# Nanobody mutations against Phytoplasma IF-1

The target is translation initiation factor IF-1 from Phytoplasma.

Target sequence: MTNDKVSDAIVVEALPNAKFTLRLPDGRKIIGYISGKIRMSKINILEGDTVQVDHKGRIVYRFIKKEYHK

Starting nanobody, numbered sequentially: EVQLVESGGGLVRAGGSLRLSCAASLRSSDLSIIFMGWFRQDPGKEREFVAAINWIGGSTSYPDSVKGRFTISKDNARNAVYLQMNNLKPEDTAVYYCAVDVSRGSSGATYRYWGQGTQVTVSS

All structures and binding changes here come from computer prediction, not from laboratory measurement.

## A109->V/Y111->W

If the binder is given A109->V/Y111->W in CDR3, it is predicted to bind the target worse. In the template (the best design so far), A109 only grazes target R23, while Y111 lies against target P25 and G27 and hydrogen-bonds to the P25 backbone. The mutant cannot be placed reliably. Tryptophan may be unable to reproduce that bond, but neither mutation is tested alone.

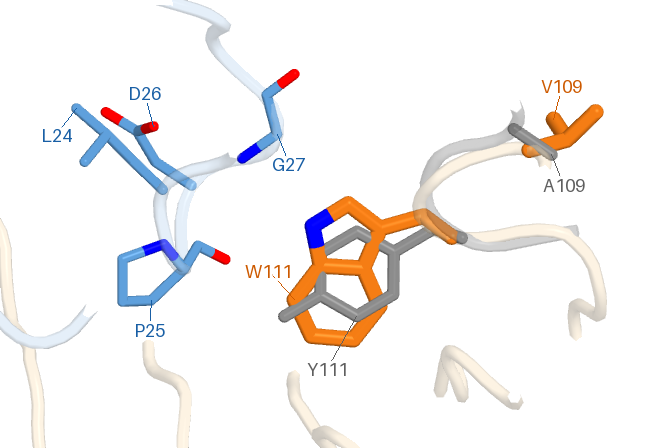
Y111->W/A109->V overlaid on the template's pose near target P25, D26 and G27, with old side chains gray, new ones orange and target residues blue. Dashes in these pictures mark polar contacts in a single prediction; some don't hold up in repeat predictions, and the text doesn't count them.

## F35->L/D101->N/S106->R/T110->R

The grip of the F35->L/D101->N/S106->R/T110->R mutant is predicted to loosen. F35 in CDR1 covers target I10, L24 and P25. In CDR3, D101 forms a salt bridge with target R23, S106 brushes V12 and R23, and T110 rests against R23, G27 and K29. No dependable pose emerges. Removing an acid and adding arginines near a basic patch could cause repulsion, though the smaller residue at 35 may also contribute.

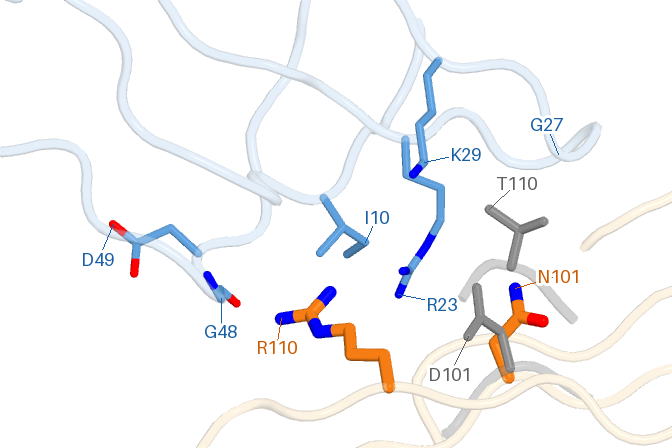
T110->R/D101->N overlaid on the template's pose near target I10, R23 and K29.

## D101->V

Applied to the template, D101->V is predicted to disfavor binding. Valine cannot form the salt bridge with target R23, and the model finds no convincing placement for the mutant. As this mutation stands alone, it suggests that the charge pair helps anchor CDR3.

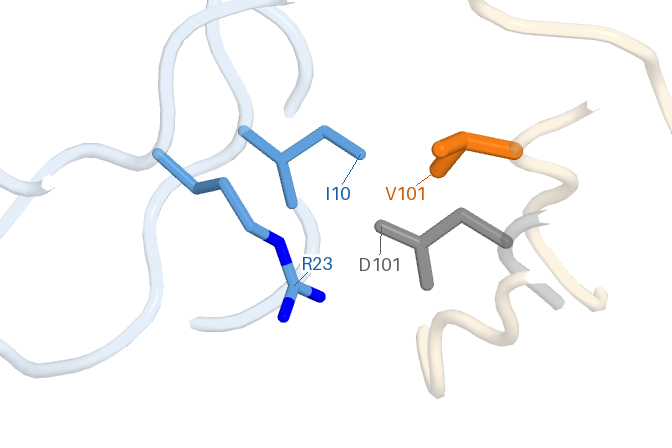
D101->V beside target I10 and R23.

## S103->R/T110->V

The S103->R/T110->V form of the binder is predicted to grip more tightly, and it becomes the template. In CDR3, S103 had no lasting contact, whereas R103 reaches target G48 and hydrogen-bonds to its backbone. V110 trades threonine's contacts with target R23, G27 and K29 for I10 and G48, a plausible home for a nonpolar side chain.

The binder also shifts. F35 gains target D8 and A9 and framework F39 meets D26, while binder A52 and Y111 lose P25. The benefit could come from either mutation or the rearrangement as a whole.

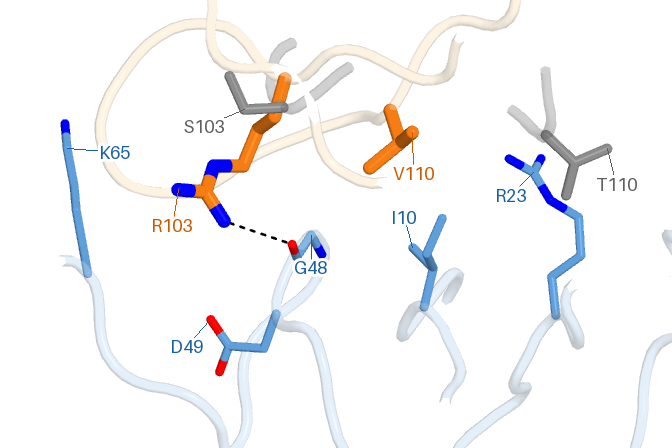
T110->V/S103->R near target I10 and G48, with the old binder overlaid on the new pose.

## G108->A

With G108->A, the binder is predicted to bind worse. G108 in CDR3 makes a backbone-to-backbone hydrogen bond with E47 in a target loop. Alanine still touches E47, but the bond disappears and binder V110 loses target G48. Glycine probably permits a close approach or backbone shape that even a methyl group disturbs.

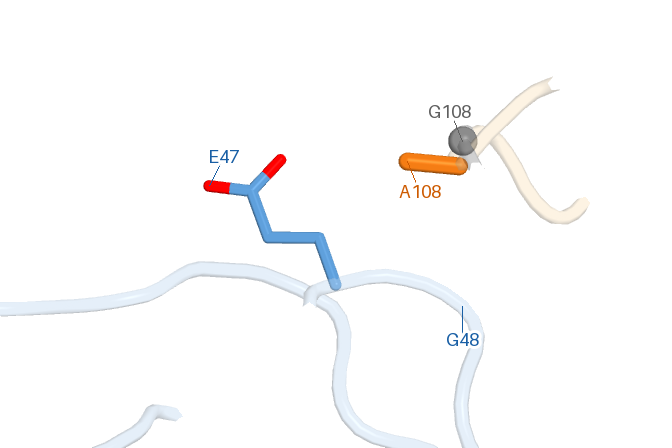
G108->A beside target E47 and G48.

## F35->L/V110->L

The modelled grip of the F35->L/V110->L mutant loosens sharply. F35 now spans target D8, A9, I10, P25 and T50, and V110 sits against I10 and G48. Both replacements remain hydrophobic, yet the mutant has no trustworthy pose. Shape appears to matter around target I10, although the two mutations cannot be judged separately.

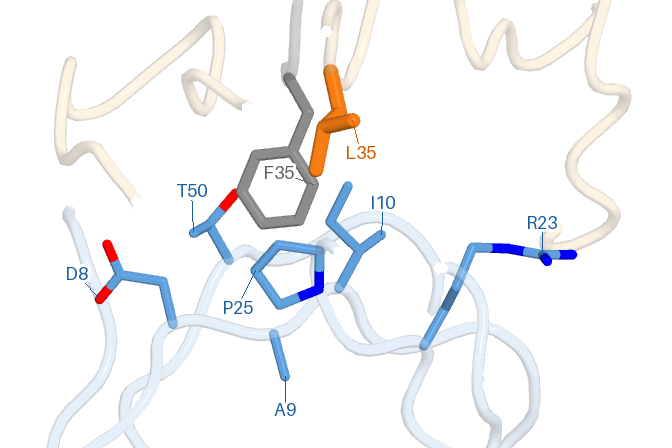
F35->L among target D8, A9, I10, P25 and T50.

## F35->I

On its own, F35->I is predicted to strongly disfavor binding. The model can no longer position the binder with confidence. A smaller, branched side chain probably cannot cover the surface from target D8 to P25 as the flat ring does, which would also fit the results for both mutants carrying L35.

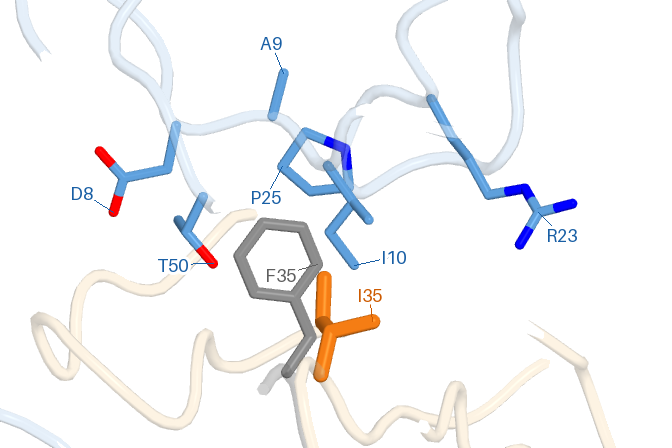
F35->I among target D8, A9, I10, P25 and T50.

## D101->Y

The D101->Y form is expected to grip less tightly. Aspartate both touches target I10 and pairs with R23. Tyrosine keeps contact with both but gives up the salt bridge, and binder V110 loses target G48. As with valine, nonpolar surface seems a poor substitute for negative charge here.

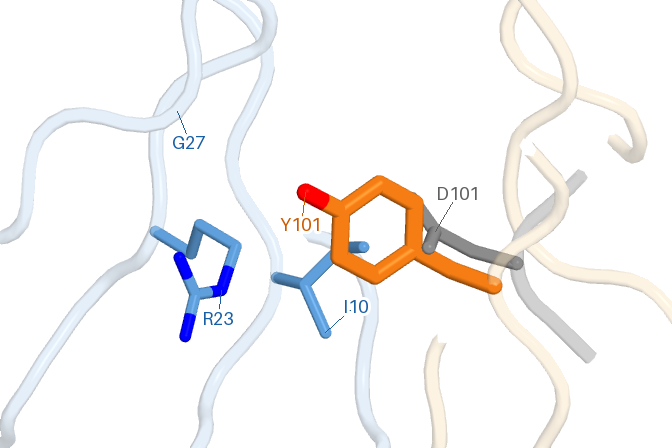
D101->Y near target I10, R23 and G27.

## S32->W/N54->Y/S59->Y/G108->N

Given S32->W/N54->Y/S59->Y/G108->N, the binder is expected to bind far worse. S32 in CDR1 has no consistent contact, but N54 and S59 in CDR2 each hydrogen-bond to target D8, and G108 bonds to the E47 backbone. The mutant yields no reliable pose. Large rings may crowd D8, and losing the glycine may add to the cost.

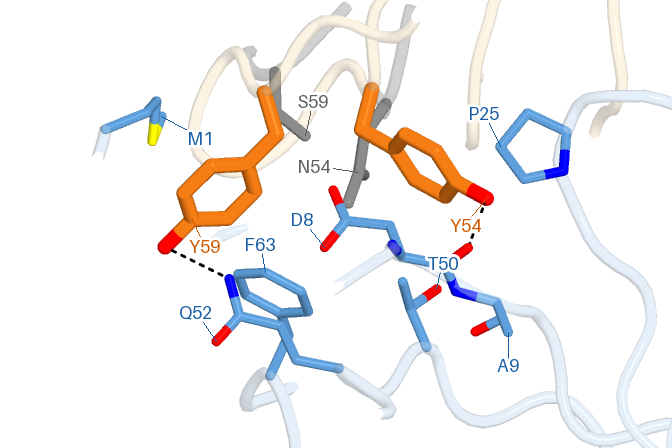
N54->Y/S59->Y near target D8, Q52 and F63.

## G57->P

The predicted grip of the G57->P mutant tightens, and the mutation joins the template. G57 in CDR2 made no regular contact, while proline lies against F63 in a target loop. Proline rings pair well with aromatic faces, and its restricted backbone may also steady CDR2.

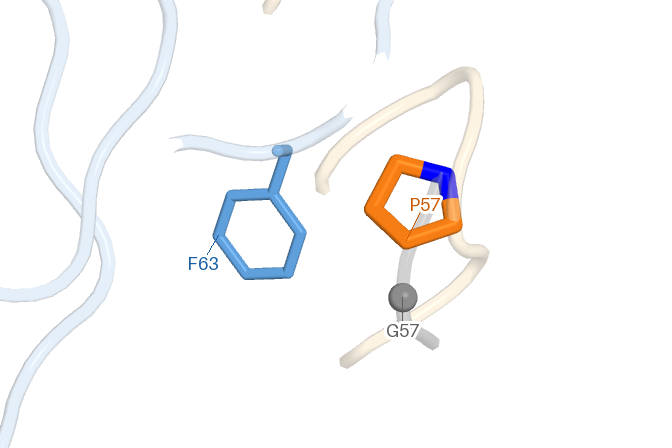
G57->P beside target F63.

## S59->Y

Applied to the new template, S59->Y is predicted to weaken binding greatly. Serine hydrogen-bonds to target D8, and with tyrosine no credible pose is found. Tyrosine also has a hydroxyl, but carries it much farther from the backbone, perhaps too far to serve D8.

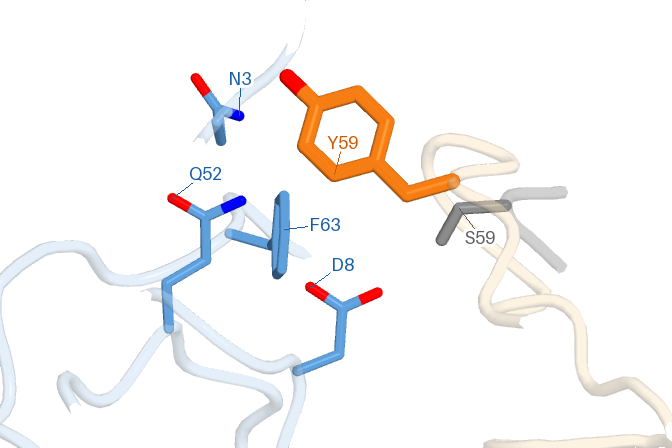
S59->Y near target D8, Q52 and F63.

## P57->W

The P57->W form is predicted to grip far less tightly. Tryptophan still contacts target F63, but binder F35 exchanges target A9 for T50, and S107 in CDR3 loses L46. These modest changes do not fully explain so large a drop. The added bulk or the loss of proline's rigidity may be responsible.

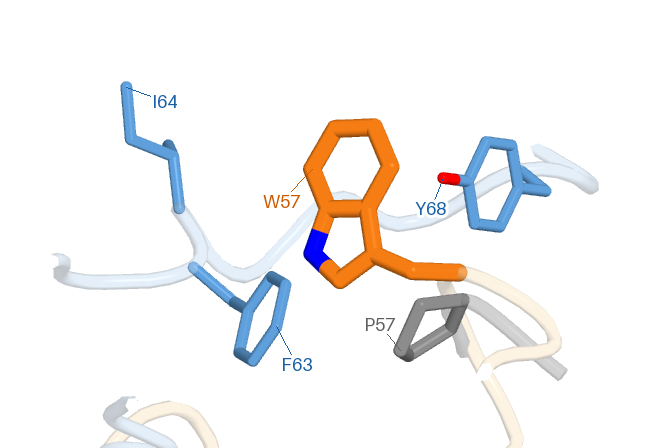
P57->W near target F63, I64 and Y68.

## S59->H

If the binder is given S59->H, it is predicted to bind better, so H59 is carried forward. Histidine keeps serine's hydrogen bond to target D8 and adds close contact with D8 and F63. Binder N54 also settles against D8. Compared with tyrosine, this smaller ring seems to put a hydrogen-bond donor at a suitable distance while still filling space.

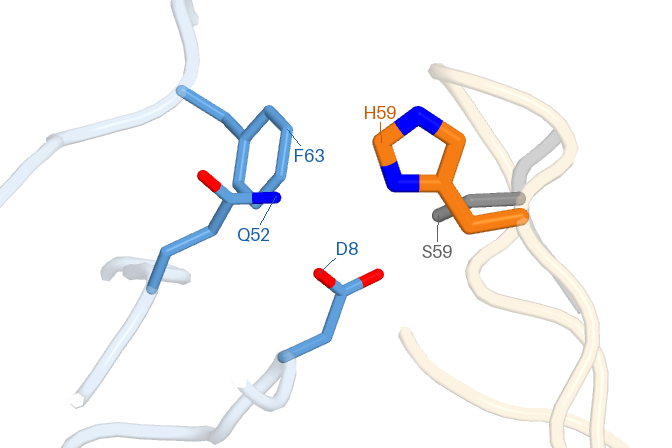
S59->H near target D8, Q52 and F63.

## I34->L/I56->N/S106->R/A109->P

The computed grip of the I34->L/I56->N/S106->R/A109->P mutant tightens, and all four mutations enter the template. In CDR1, L34 keeps target I10 and adds T50. In CDR2, N56 replaces an unengaged isoleucine, hydrogen-bonding to the backbone of target I64 and leaning on K66. In CDR3, R106 retains serine's backbone bond to target K65 and adds a salt bridge with E67. P109, like alanine, only skims target E47.

No single mutation can be credited. S106->R also appeared in an earlier mutant predicted to bind worse, but with different partners and from a starting pose that put it near target R23.

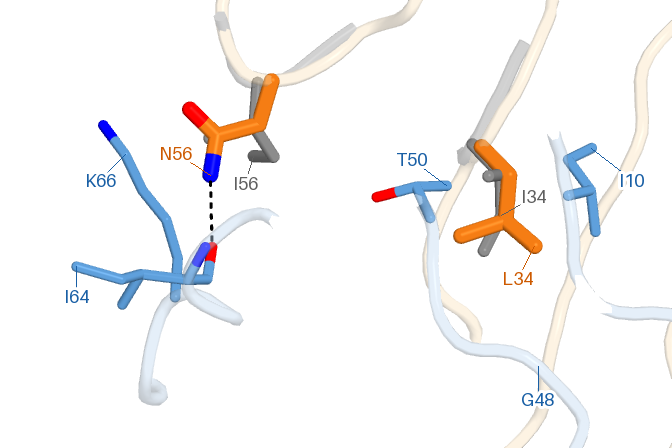
I34->L/I56->N near target I10, T50, I64 and K66.

## G108->E/R112->K

Applied to the template, G108->E/R112->K is predicted to disfavor binding. E108 loses the backbone bond to target E47 and bonds through its backbone to R23 instead. K112 in CDR3 makes no lasting contact, ending arginine's close approach to the like-charged target R23.

The pose shifts as well. Binder L34 loses target T50 and F35 loses D8 and A9, while F35 gains R23, A52 gains P25 and N54 gains I10. Any relief from repulsion appears outweighed, possibly because glutamate is unwelcome beside E47.

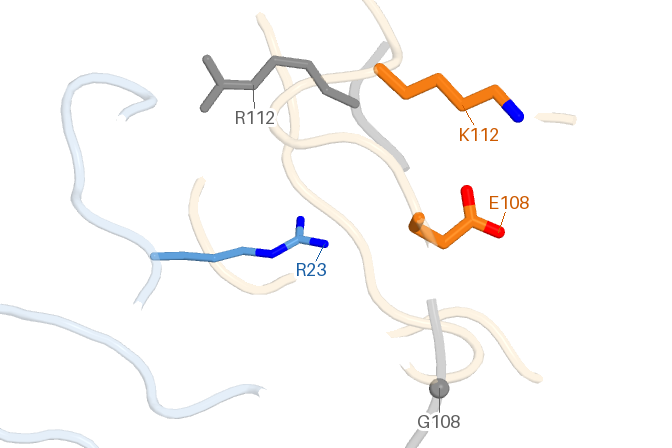
G108->E/R112->K near target R23, with the old binder overlaid on the new pose.

## N56->R/G108->Y

The N56->R/G108->Y form is expected to grip less tightly. R56 bonds to the backbone of target K65, giving up asparagine's contacts with I64 and K66. Y108 only brushes target E47, without the backbone bond. Binder R106 also loses both its K65 bond and its E67 salt bridge. The arginines may compete for this loop, though replacing G108 could be enough to explain the decline.

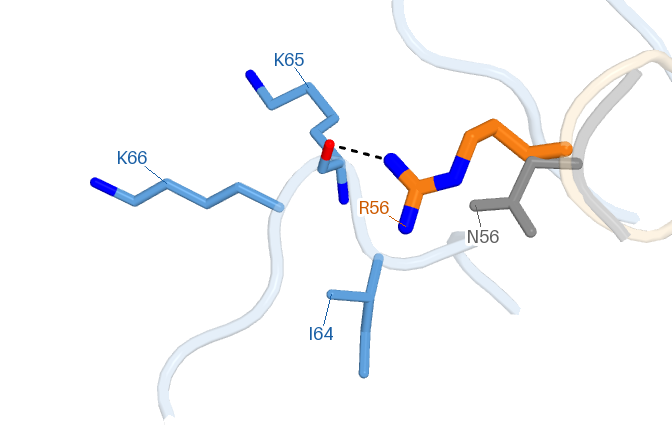
N56->R beside target I64, K65 and K66.

## P57->S/H59->S

With P57->S/H59->S, the binder is predicted to bind far worse. S57 still touches target F63, but S59 loses F63 and makes only glancing contact with D8, without the hydrogen bond serine formed in earlier templates. Binder R106 loses its bond to target K65. This suggests that the two rings support the wider interface, consistent with their separate predicted gains.

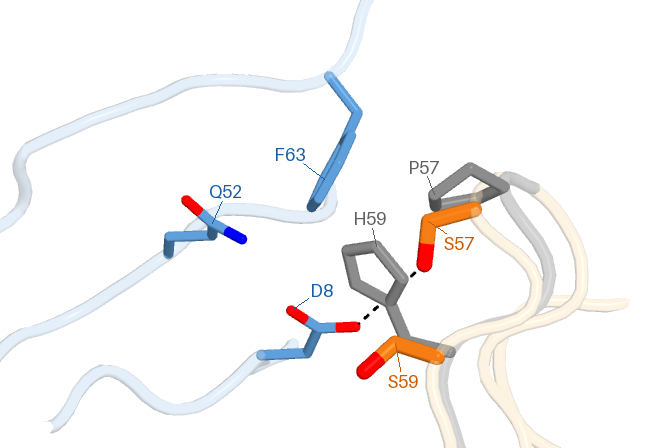
H59->S/P57->S near target D8, Q52 and F63.

## The resulting design

The best design carries I34->L/I56->N/G57->P/S59->H/S103->R/S106->R/A109->P/T110->V. It is predicted to bind far better than the starting nanobody, with a confidently modelled interface.

Final sequence: EVQLVESGGGLVRAGGSLRLSCAASLRSSDLSILFMGWFRQDPGKEREFVAAINWNPGHTSYPDSVKGRFTISKDNARNAVYLQMNNLKPEDTAVYYCAVDVRRGRSGPVYRYWGQGTQVTVSS

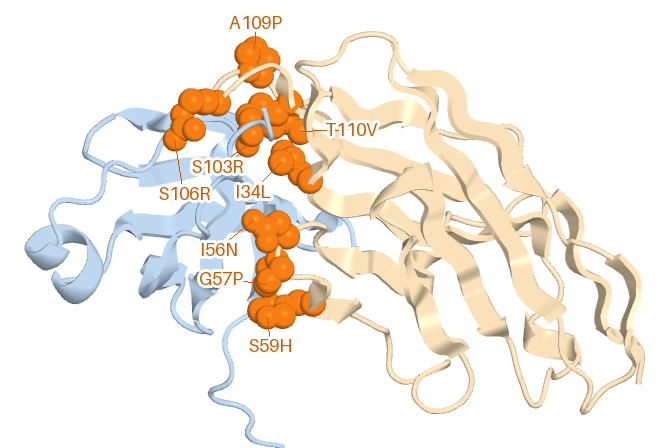
The final complex, with the target pale blue, the binder pale orange and side chains that differ from the start as orange spheres.

## What this target wants from a binder

The predictions favor hydrophobic cover over the target strand around I10. Binder F35 is central, spanning D8, A9, I10 and P25, with L34 and V110 also meeting I10. Framework F39 and F49 extend the contact over the target's P25–D26 loop, although neither is varied here.

Around that core, the predictions favor precisely placed polar groups and compact rings: aspartate at binder 101 for target R23, N54 and H59 for target D8, and P57 with H59 against target F63. Glycine is preferred at binder 108, where it bonds to the E47 backbone. R103 reaching target G48, N56 reaching I64 and R106 pairing with E67 belong to favored combinations, but their individual value is unresolved.

The predictions argue against an aliphatic residue at binder 35, loss of the charge at 101, tryptophan at 57, tyrosine at 59 and any of the side chains tried at 108. On this surface, added bulk tends to be disfavored when it costs an existing hydrogen bond or salt bridge.